Mutating a minibinder against a bacterial HMA domain

The starting design is a helical minibinder of 93 residues, and its target is a bacterial HMA domain-containing protein.

Target sequence: MNDTLKFKTNIKCSSCVAKVTPFLDAEEGIKQWQVDTTTADKILTVETNGMTESEIKEAVEKLGFKIESV

Starting design: SNMSRAEKRAYALVLIRAMLKDANKILDLQRKYGGDPKDVRRMKGYKIFLNAVRRFVENNDLSDAMLDIILRILSPIIDDMADILDRVEKLAQ

Structure prediction before any mutation:
């Protein structure tokens, strides 16, 4: 099931995005993702390919970032 | 992840370039809004260190173990720079 999910995160800077990039790109259950670092909420948008909201949160938390459902 | 040596080298350079971009942004904000002198000194030190590491990675055929060490050193610097950015952004508010 393909869904577009949005999360509030603390992925705030270019190097923070670079830190998460190889790991999020490697997730087969993520079709596409991006982070909008221009706003206070640092919204991570994920187009899933089978990955659940909970699984996405766990993956991001393992990388050392905060994440919550919008 | 289980990156190859070549993938680790490429990733380290991408990461360092992003960190230098962030460091320049933070230093500019610190100059504009009057950053804490300890933070300014730390950012200047990070910029010097990151340029040296970038040249070291660019100019040498580094072992897998050395690349792992470099990546492990860079991660907490990213976290500290993010904290410093938070502090200076609060001054701008």
């Amino acid at each position: 099931m393909n869904d577009t999910l949005k999360f509030k995160t603390n992925i705030k800077c270019s190097s923070c995005v670079a830190k998460v990039t190889p790991f999020l790109d490697a997730e087969e259950g993520i079709k596409q993702w991006q982070v909008d670092t221009t706003t206070a909420d640092k919204i991570l948008t994920v187009e899933t390919n089978g990955m659940t909201e909970s699984e996405i949160k766990e993956a991001v938390e393992k990388l050392g970032f905060k994440i919550e459902s919008v | 992840s289980n990156m190859s040596r070549a993938e680790k080298r490429a990733y380290a350079l991408v990461l360092i370039r992003a960190m230098l971009k962030d460091a320049n942004k933070i230093l500019d904000l610190q100059r504009k809004y009057g950053g804490d002198p300890k933070d300014v000194r730390r950012m200047k030190g990070y910029k010097i260190f990151l340029n040296a590491v970038r040249r070291f990675v660019e100019n040498n055929d580094l072992s897998d173990a050395m690349l792992d060490i470099i990546l492990r050193i860079l991660s907490p610097i990213i976290d500290d720079m993010a904290d410093i950015l938070d502090r200076v952004e609060k001054l701008a508010q």

The binder rests its first and third helices against the target. From helix 1, Tyr11 reaches target Lys19 and Pro22; Leu15, Ala18 and Met19 pack along the target's helix; and Asp22 hydrogen-bonds to target Ser14 and Ser15. From helix 3, Ile78 lies against target Ser15 and Cys16, while Asp79 and Asp86 pair with target Lys19 and Lys12, respectively.

All structures and binding outcomes here come from computer models, not measurements. Each trial is compared with the working design, the best one so far.

1. D79R+L85A+D86H changes helix 3, where the two aspartates form salt bridges with target lysines and Leu85 grazes target Cys13. Under these mutations, predicted binding is worse. Both bridges disappear, although binder Glu89 picks up target Lys12. Removing negative charge near lysines is a plausible cause, but the three effects cannot be separated.

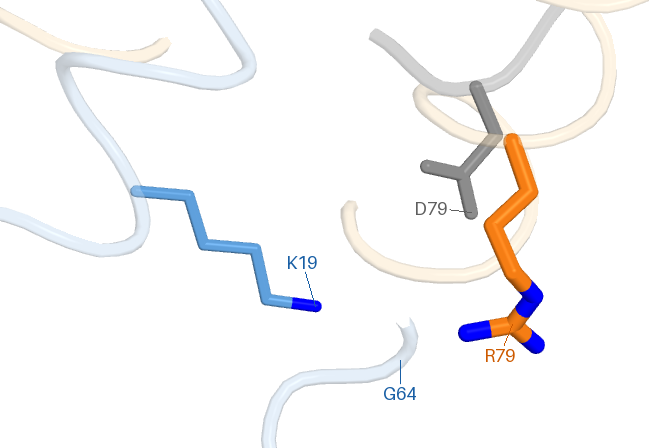
D79R with target Lys19 and Gly64; close-ups show the old side chain gray, the new one orange and target residues blue. In every panel, a dashed line is a polar contact in that particular model; the text counts only contacts that most of the models share.

2. D86E lengthens the acid that pairs with target Lys12. It likely leaves complex formation unaffected. Glu86 only brushes the lysine, suggesting that this salt bridge is dispensable, at least while the negative charge remains.

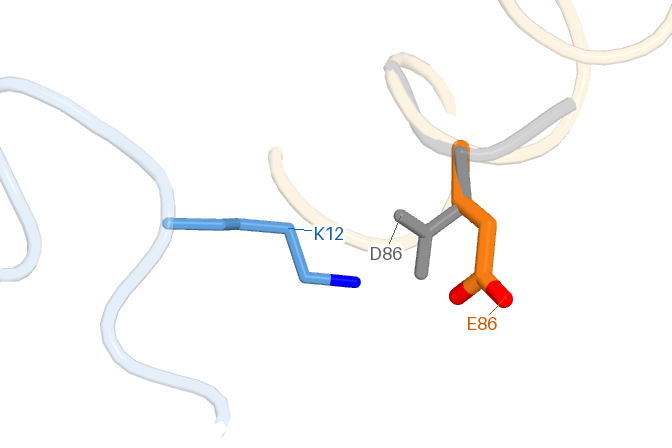
D86E with target Lys12.

3. M19F puts an aromatic ring in place of the helix 1 methionine lying against target Ser15. The predicted effect on binding is unfavorable. Phe19 still meets Ser15, but binder Ser1 and Ala82 lose their target contacts. A rigid ring may fit this spot less easily than a flexible chain.

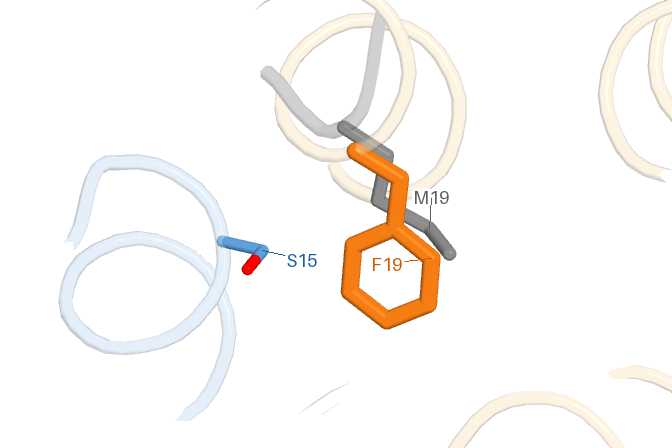
M19F with target Ser15.

4. S75W replaces a helix 3 serine that hydrogen-bonds to target Lys19. With this mutation, modelled binding is better. Trp75 packs against target Lys19, Phe23 and Leu63, and binder Tyr11 gains packing with Lys19 and Phe23, while Ser1 and Ala82 lose their contacts. Covering this largely nonpolar patch probably outweighs the lost hydrogen bond. S75W joins the working design.

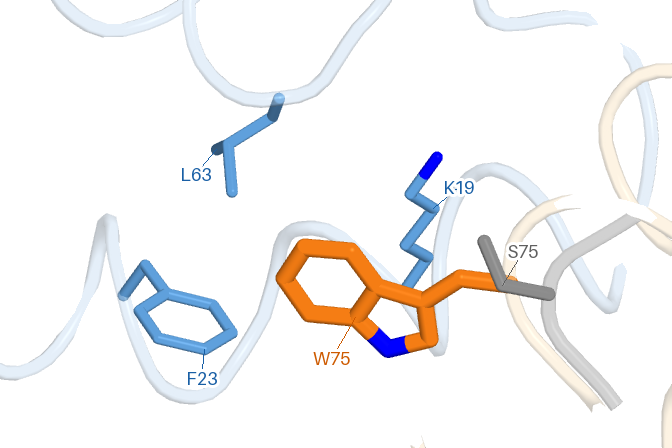
S75W with target Lys19, Phe23 and Leu63.

5. Y11T+I78F+D86N alters the tyrosine on target Lys19, Pro22 and Phe23, the isoleucine on target Ser15, Cys16 and Lys19, and the aspartate paired with target Lys12. The combination likely disfavors complex formation strongly. The model finds no reliable docking arrangement, so new contacts cannot be read and no single mutation can be blamed.

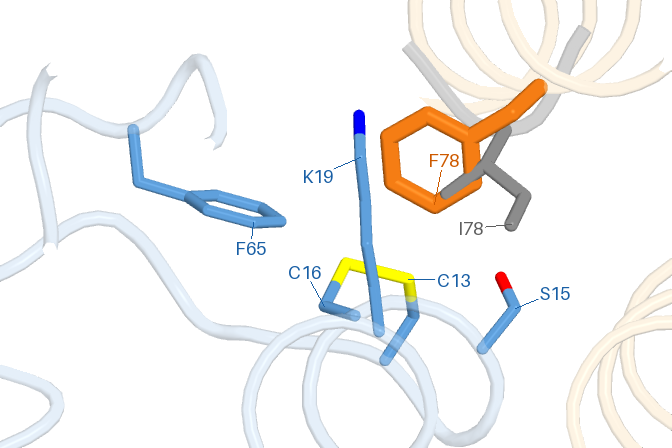
I78F with target Cys13, Ser15, Cys16, Lys19 and Phe65.

6. Y11I+D22Q+I78V changes the same tyrosine and isoleucine, along with the aspartate that hydrogen-bonds to target Ser14 and Ser15. The computed verdict on binding is highly unfavorable. Again the binder's placement is uncertain. Shrinking two packing residues while removing a charge may take away too much at once.

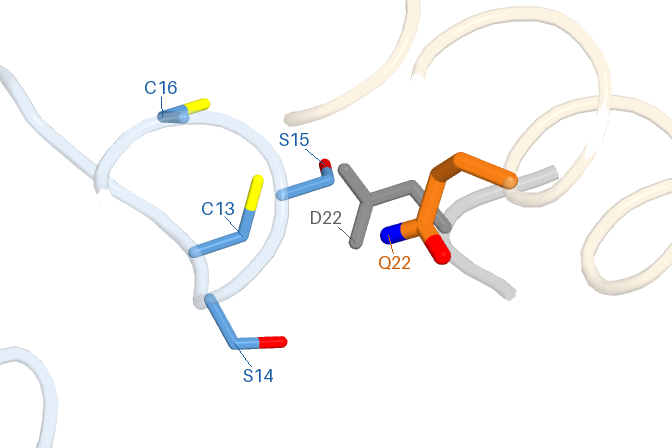
D22Q with target Cys13, Ser14, Ser15 and Cys16.

7. M19T shortens the side chain resting on target Ser15. Under M19T, predicted binding is worse. Thr19 hardly reaches the serine, and binder Trp75 and Ile78 lose some packing. With phenylalanine also faring poorly, this position seems to need both reach and flexibility.

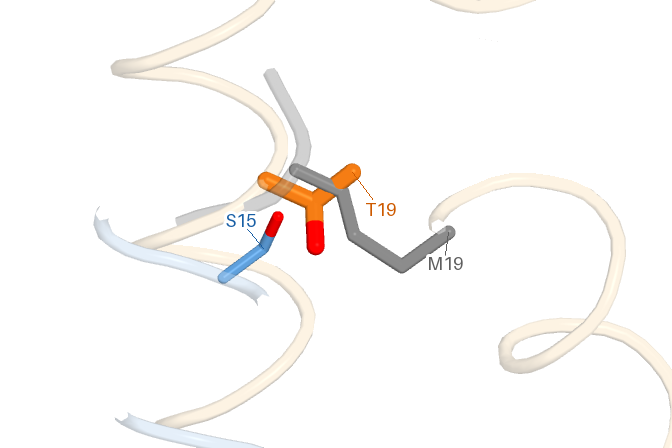
M19T with target Ser15.

8. L71I swaps a helix 3 leucine, which has no steady contact with the target, for its isomer. It likely favors complex formation. Ile71 makes no lasting contact either, so the contacts do not explain the gain. L71I is carried forward.

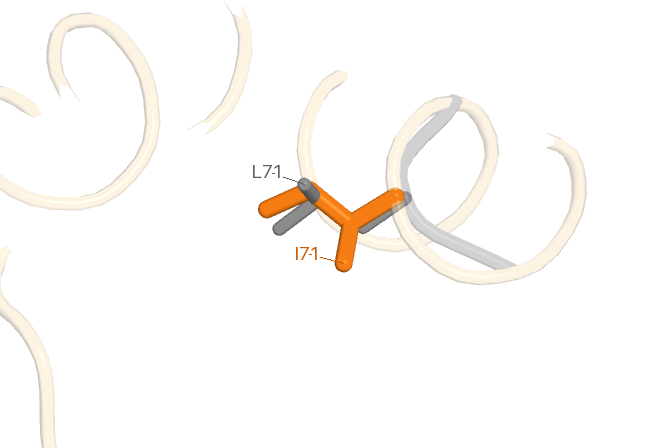
L71I, with no target residue close enough to draw.

9. R72M removes the charge from the next binder residue, also out of regular contact with the target. The predicted effect on binding is neutral. Met72 stays off the target too, and the working design keeps its arginine.

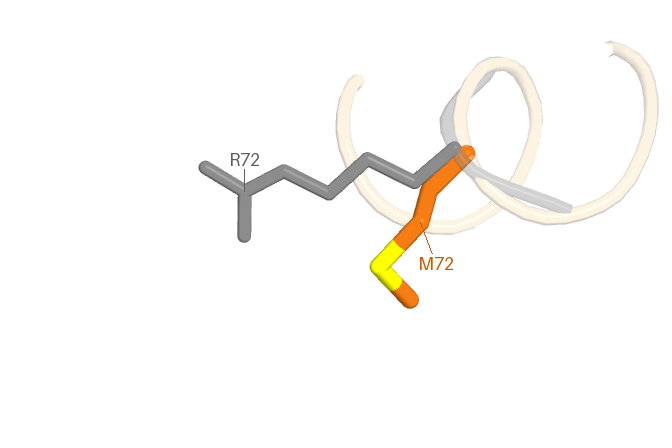
R72M, with no target residue near enough to show.

10. A18G removes the helix 1 methyl group that packs against target Ser14 and Ser15. Without it, modelled binding is worse. Gly18 only skims the serines, and a hydrogen bond gained between binder Asp22 and target Ser14 does not compensate. The methyl probably fills a small space, and glycine also tends to destabilize helices.

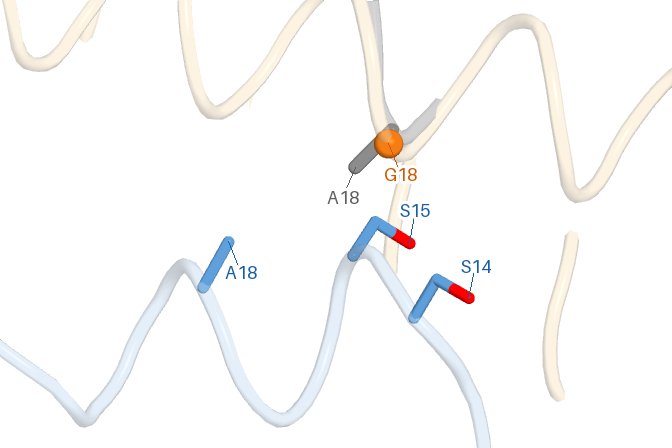
A18G with target Ser14, Ser15 and Ala18.

11. E7Q neutralizes a helix 1 glutamate that has no persistent target contact. It likely leaves complex formation unchanged. Gln7 finds no partner either, so charge here seems to matter little. The mutation is not kept.

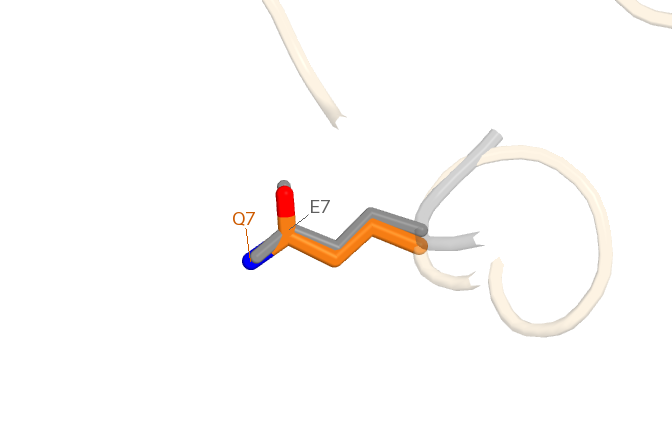
E7Q, with no target residue within drawing range.

12. M19L+R31E+V40I changes the methionine on target Ser15 and two binder residues off the interface, in helices 1 and 2. The computed call on binding is neutral. Leu19 keeps the Ser15 contact, while binder Trp75 loses target Leu63. Leucine appears to be an adequate substitute for methionine, but the working design stays as it is.

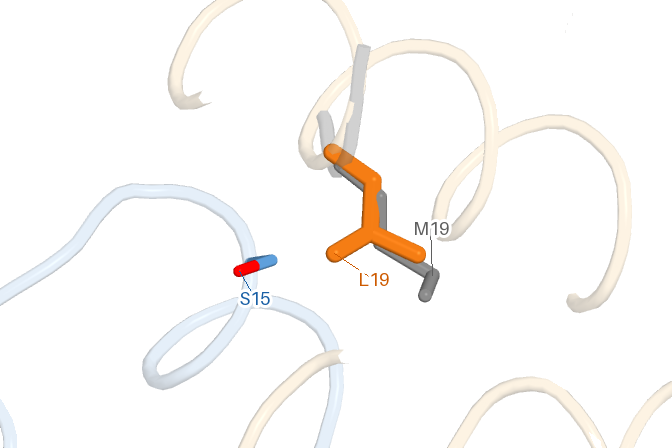
M19L with target Ser15.

13. Y11W enlarges the ring that packs on target Lys19, Pro22 and Phe23 and hydrogen-bonds to the Lys19 backbone. Under Y11W, predicted binding is much worse. Trp11 touches the same residues, but its hydrogen bond goes to the backbone of target Ala18, and binder Trp75 loses target Leu63. Tyrosine's particular shape and hydroxyl position may matter, though these modest shifts hardly explain so large a drop.

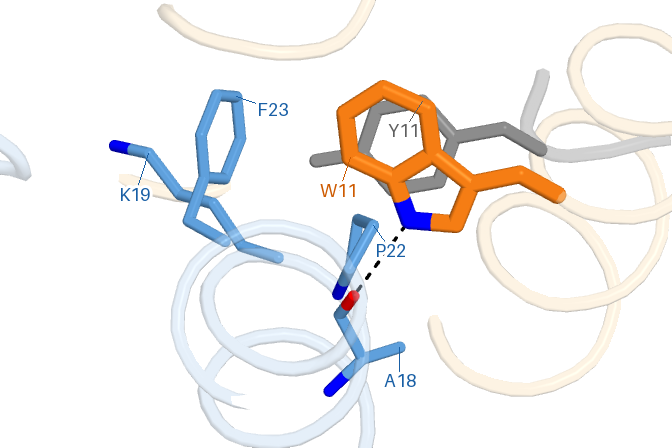
Y11W with target Ala18, Lys19, Pro22 and Phe23.

14. V14S+M19L+D61G changes a helix 1 valine that grazes target Ala18, the methionine on target Ser15, and a loop aspartate off the interface. The set likely favors complex formation. The new residues make much the same contacts as the old, while binder Asp22 gains a hydrogen bond to target Ser14. That bond may help, although it also appeared with A18G, and no one mutation can take the credit. All three enter the working design.

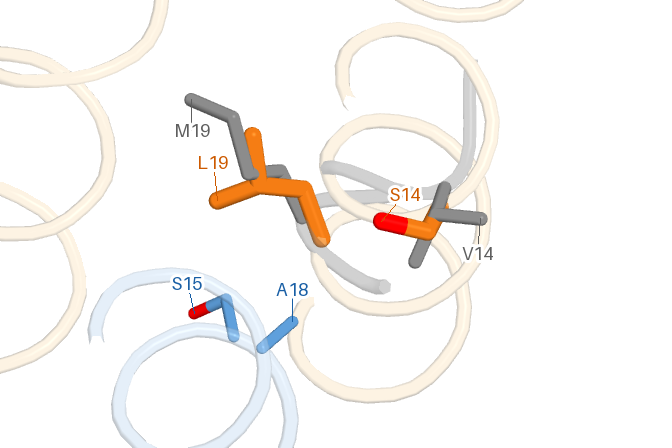
M19L and V14S with target Ser15 and Ala18.

15. D22M replaces the aspartate that packs on target Cys13 and Ser14 and hydrogen-bonds to the backbones and side chains of target Ser14 and Ser15. The predicted effect on binding is strongly unfavorable. No dependable pose emerges. Backbone NH groups at the start of a helix lack partners within it, and a short carboxylate probably caps the target's helix in a way methionine cannot.

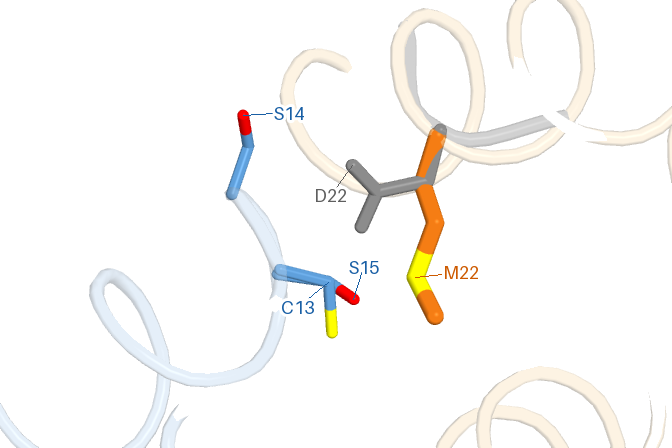
D22M laid onto the working design's pose, with target Cys13, Ser14 and Ser15.

16. Y11N puts a small amide in place of the ring on target Lys19, Pro22 and Phe23. With this mutation, modelled binding is worse. Asn11 only brushes target Ala18 and Pro22. It seems too short to supply tyrosine's packing or its backbone hydrogen bond.

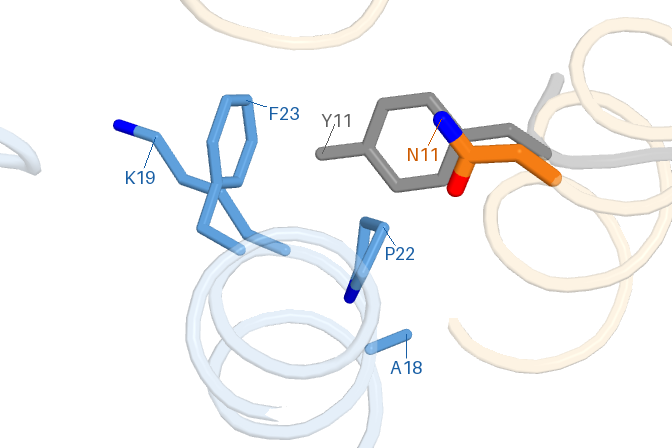
Y11N with target Ala18, Lys19, Pro22 and Phe23.

17. A18V adds bulk to the binder alanine against target Ser14 and Ser15. It likely disfavors complex formation by a wide margin. Val18 keeps both contacts, but binder Tyr11 shifts from target Lys19 and Phe23 toward target Ala18. Valine may wedge the helices out of position, so this space seems sized for a methyl group.

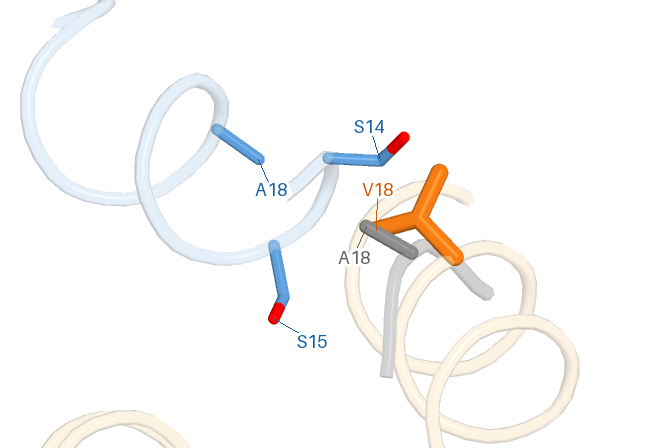
A18V with target Ser14, Ser15 and Ala18.

18. D22Y+A82L+D86Q changes the aspartate bonded to target Ser14 and Ser15, an alanine that skims target Lys12, and the aspartate paired with that lysine. The computed verdict on binding is highly unfavorable. The binder has no trustworthy placement. Given D22M, losing Asp22 could be enough, though the other mutations may contribute.

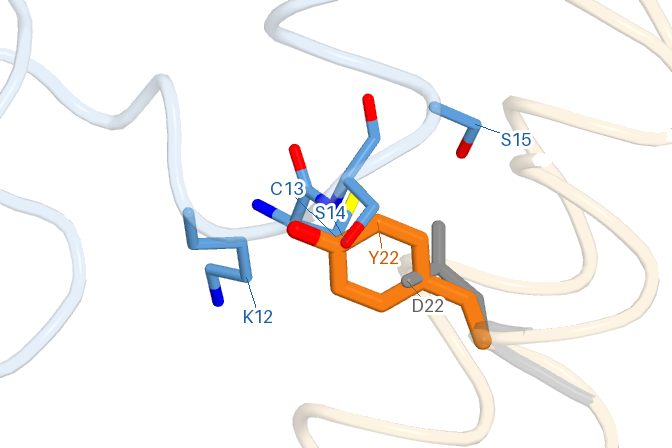
D22Y laid onto the working design's pose, with target Lys12, Cys13, Ser14 and Ser15.

The best design overall is the one from trial 14, carrying V14S+M19L+D61G+L71I+S75W. It is predicted to bind far better than the starting design, and its interface is modelled with confidence.

Final design: SNMSRAEKRAYALSLIRALLKDANKILDLQRKYGGDPKDVRRMKGYKIFLNAVRRFVENNGLSDAMLDIIIRILWPIIDDMADILDRVEKLAQ

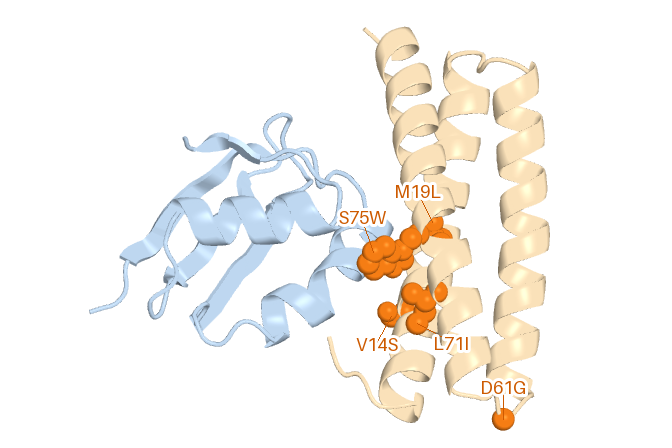
The whole final complex, with the target pale blue, the binder pale orange and side chains that differ from the start as orange spheres.

Against this target, the predictions favor a polar anchor at the start of its helix and nonpolar cover farther along. Binder Asp22 supplies the anchor, hydrogen-bonding to target Ser14 and Ser15. Beside it, position 18 does best as alanine and position 19 as leucine or methionine. Farther along, binder Tyr11 and Trp75 cover target Lys19 and Phe23, with the tyrosine also reaching Pro22 and bonding to the target's backbone.

Binder Leu15 and Ile78 add aliphatic packing, though neither was tested alone. Near target Lys12, either aspartate or glutamate serves at binder position 86.

The predictions argue against replacing Asp22, enlarging or shrinking Ala18 or Tyr11, and putting phenylalanine or threonine at binder position 19. They also caution, less specifically, against stripping acids from helix 3 where it faces the target's lysines.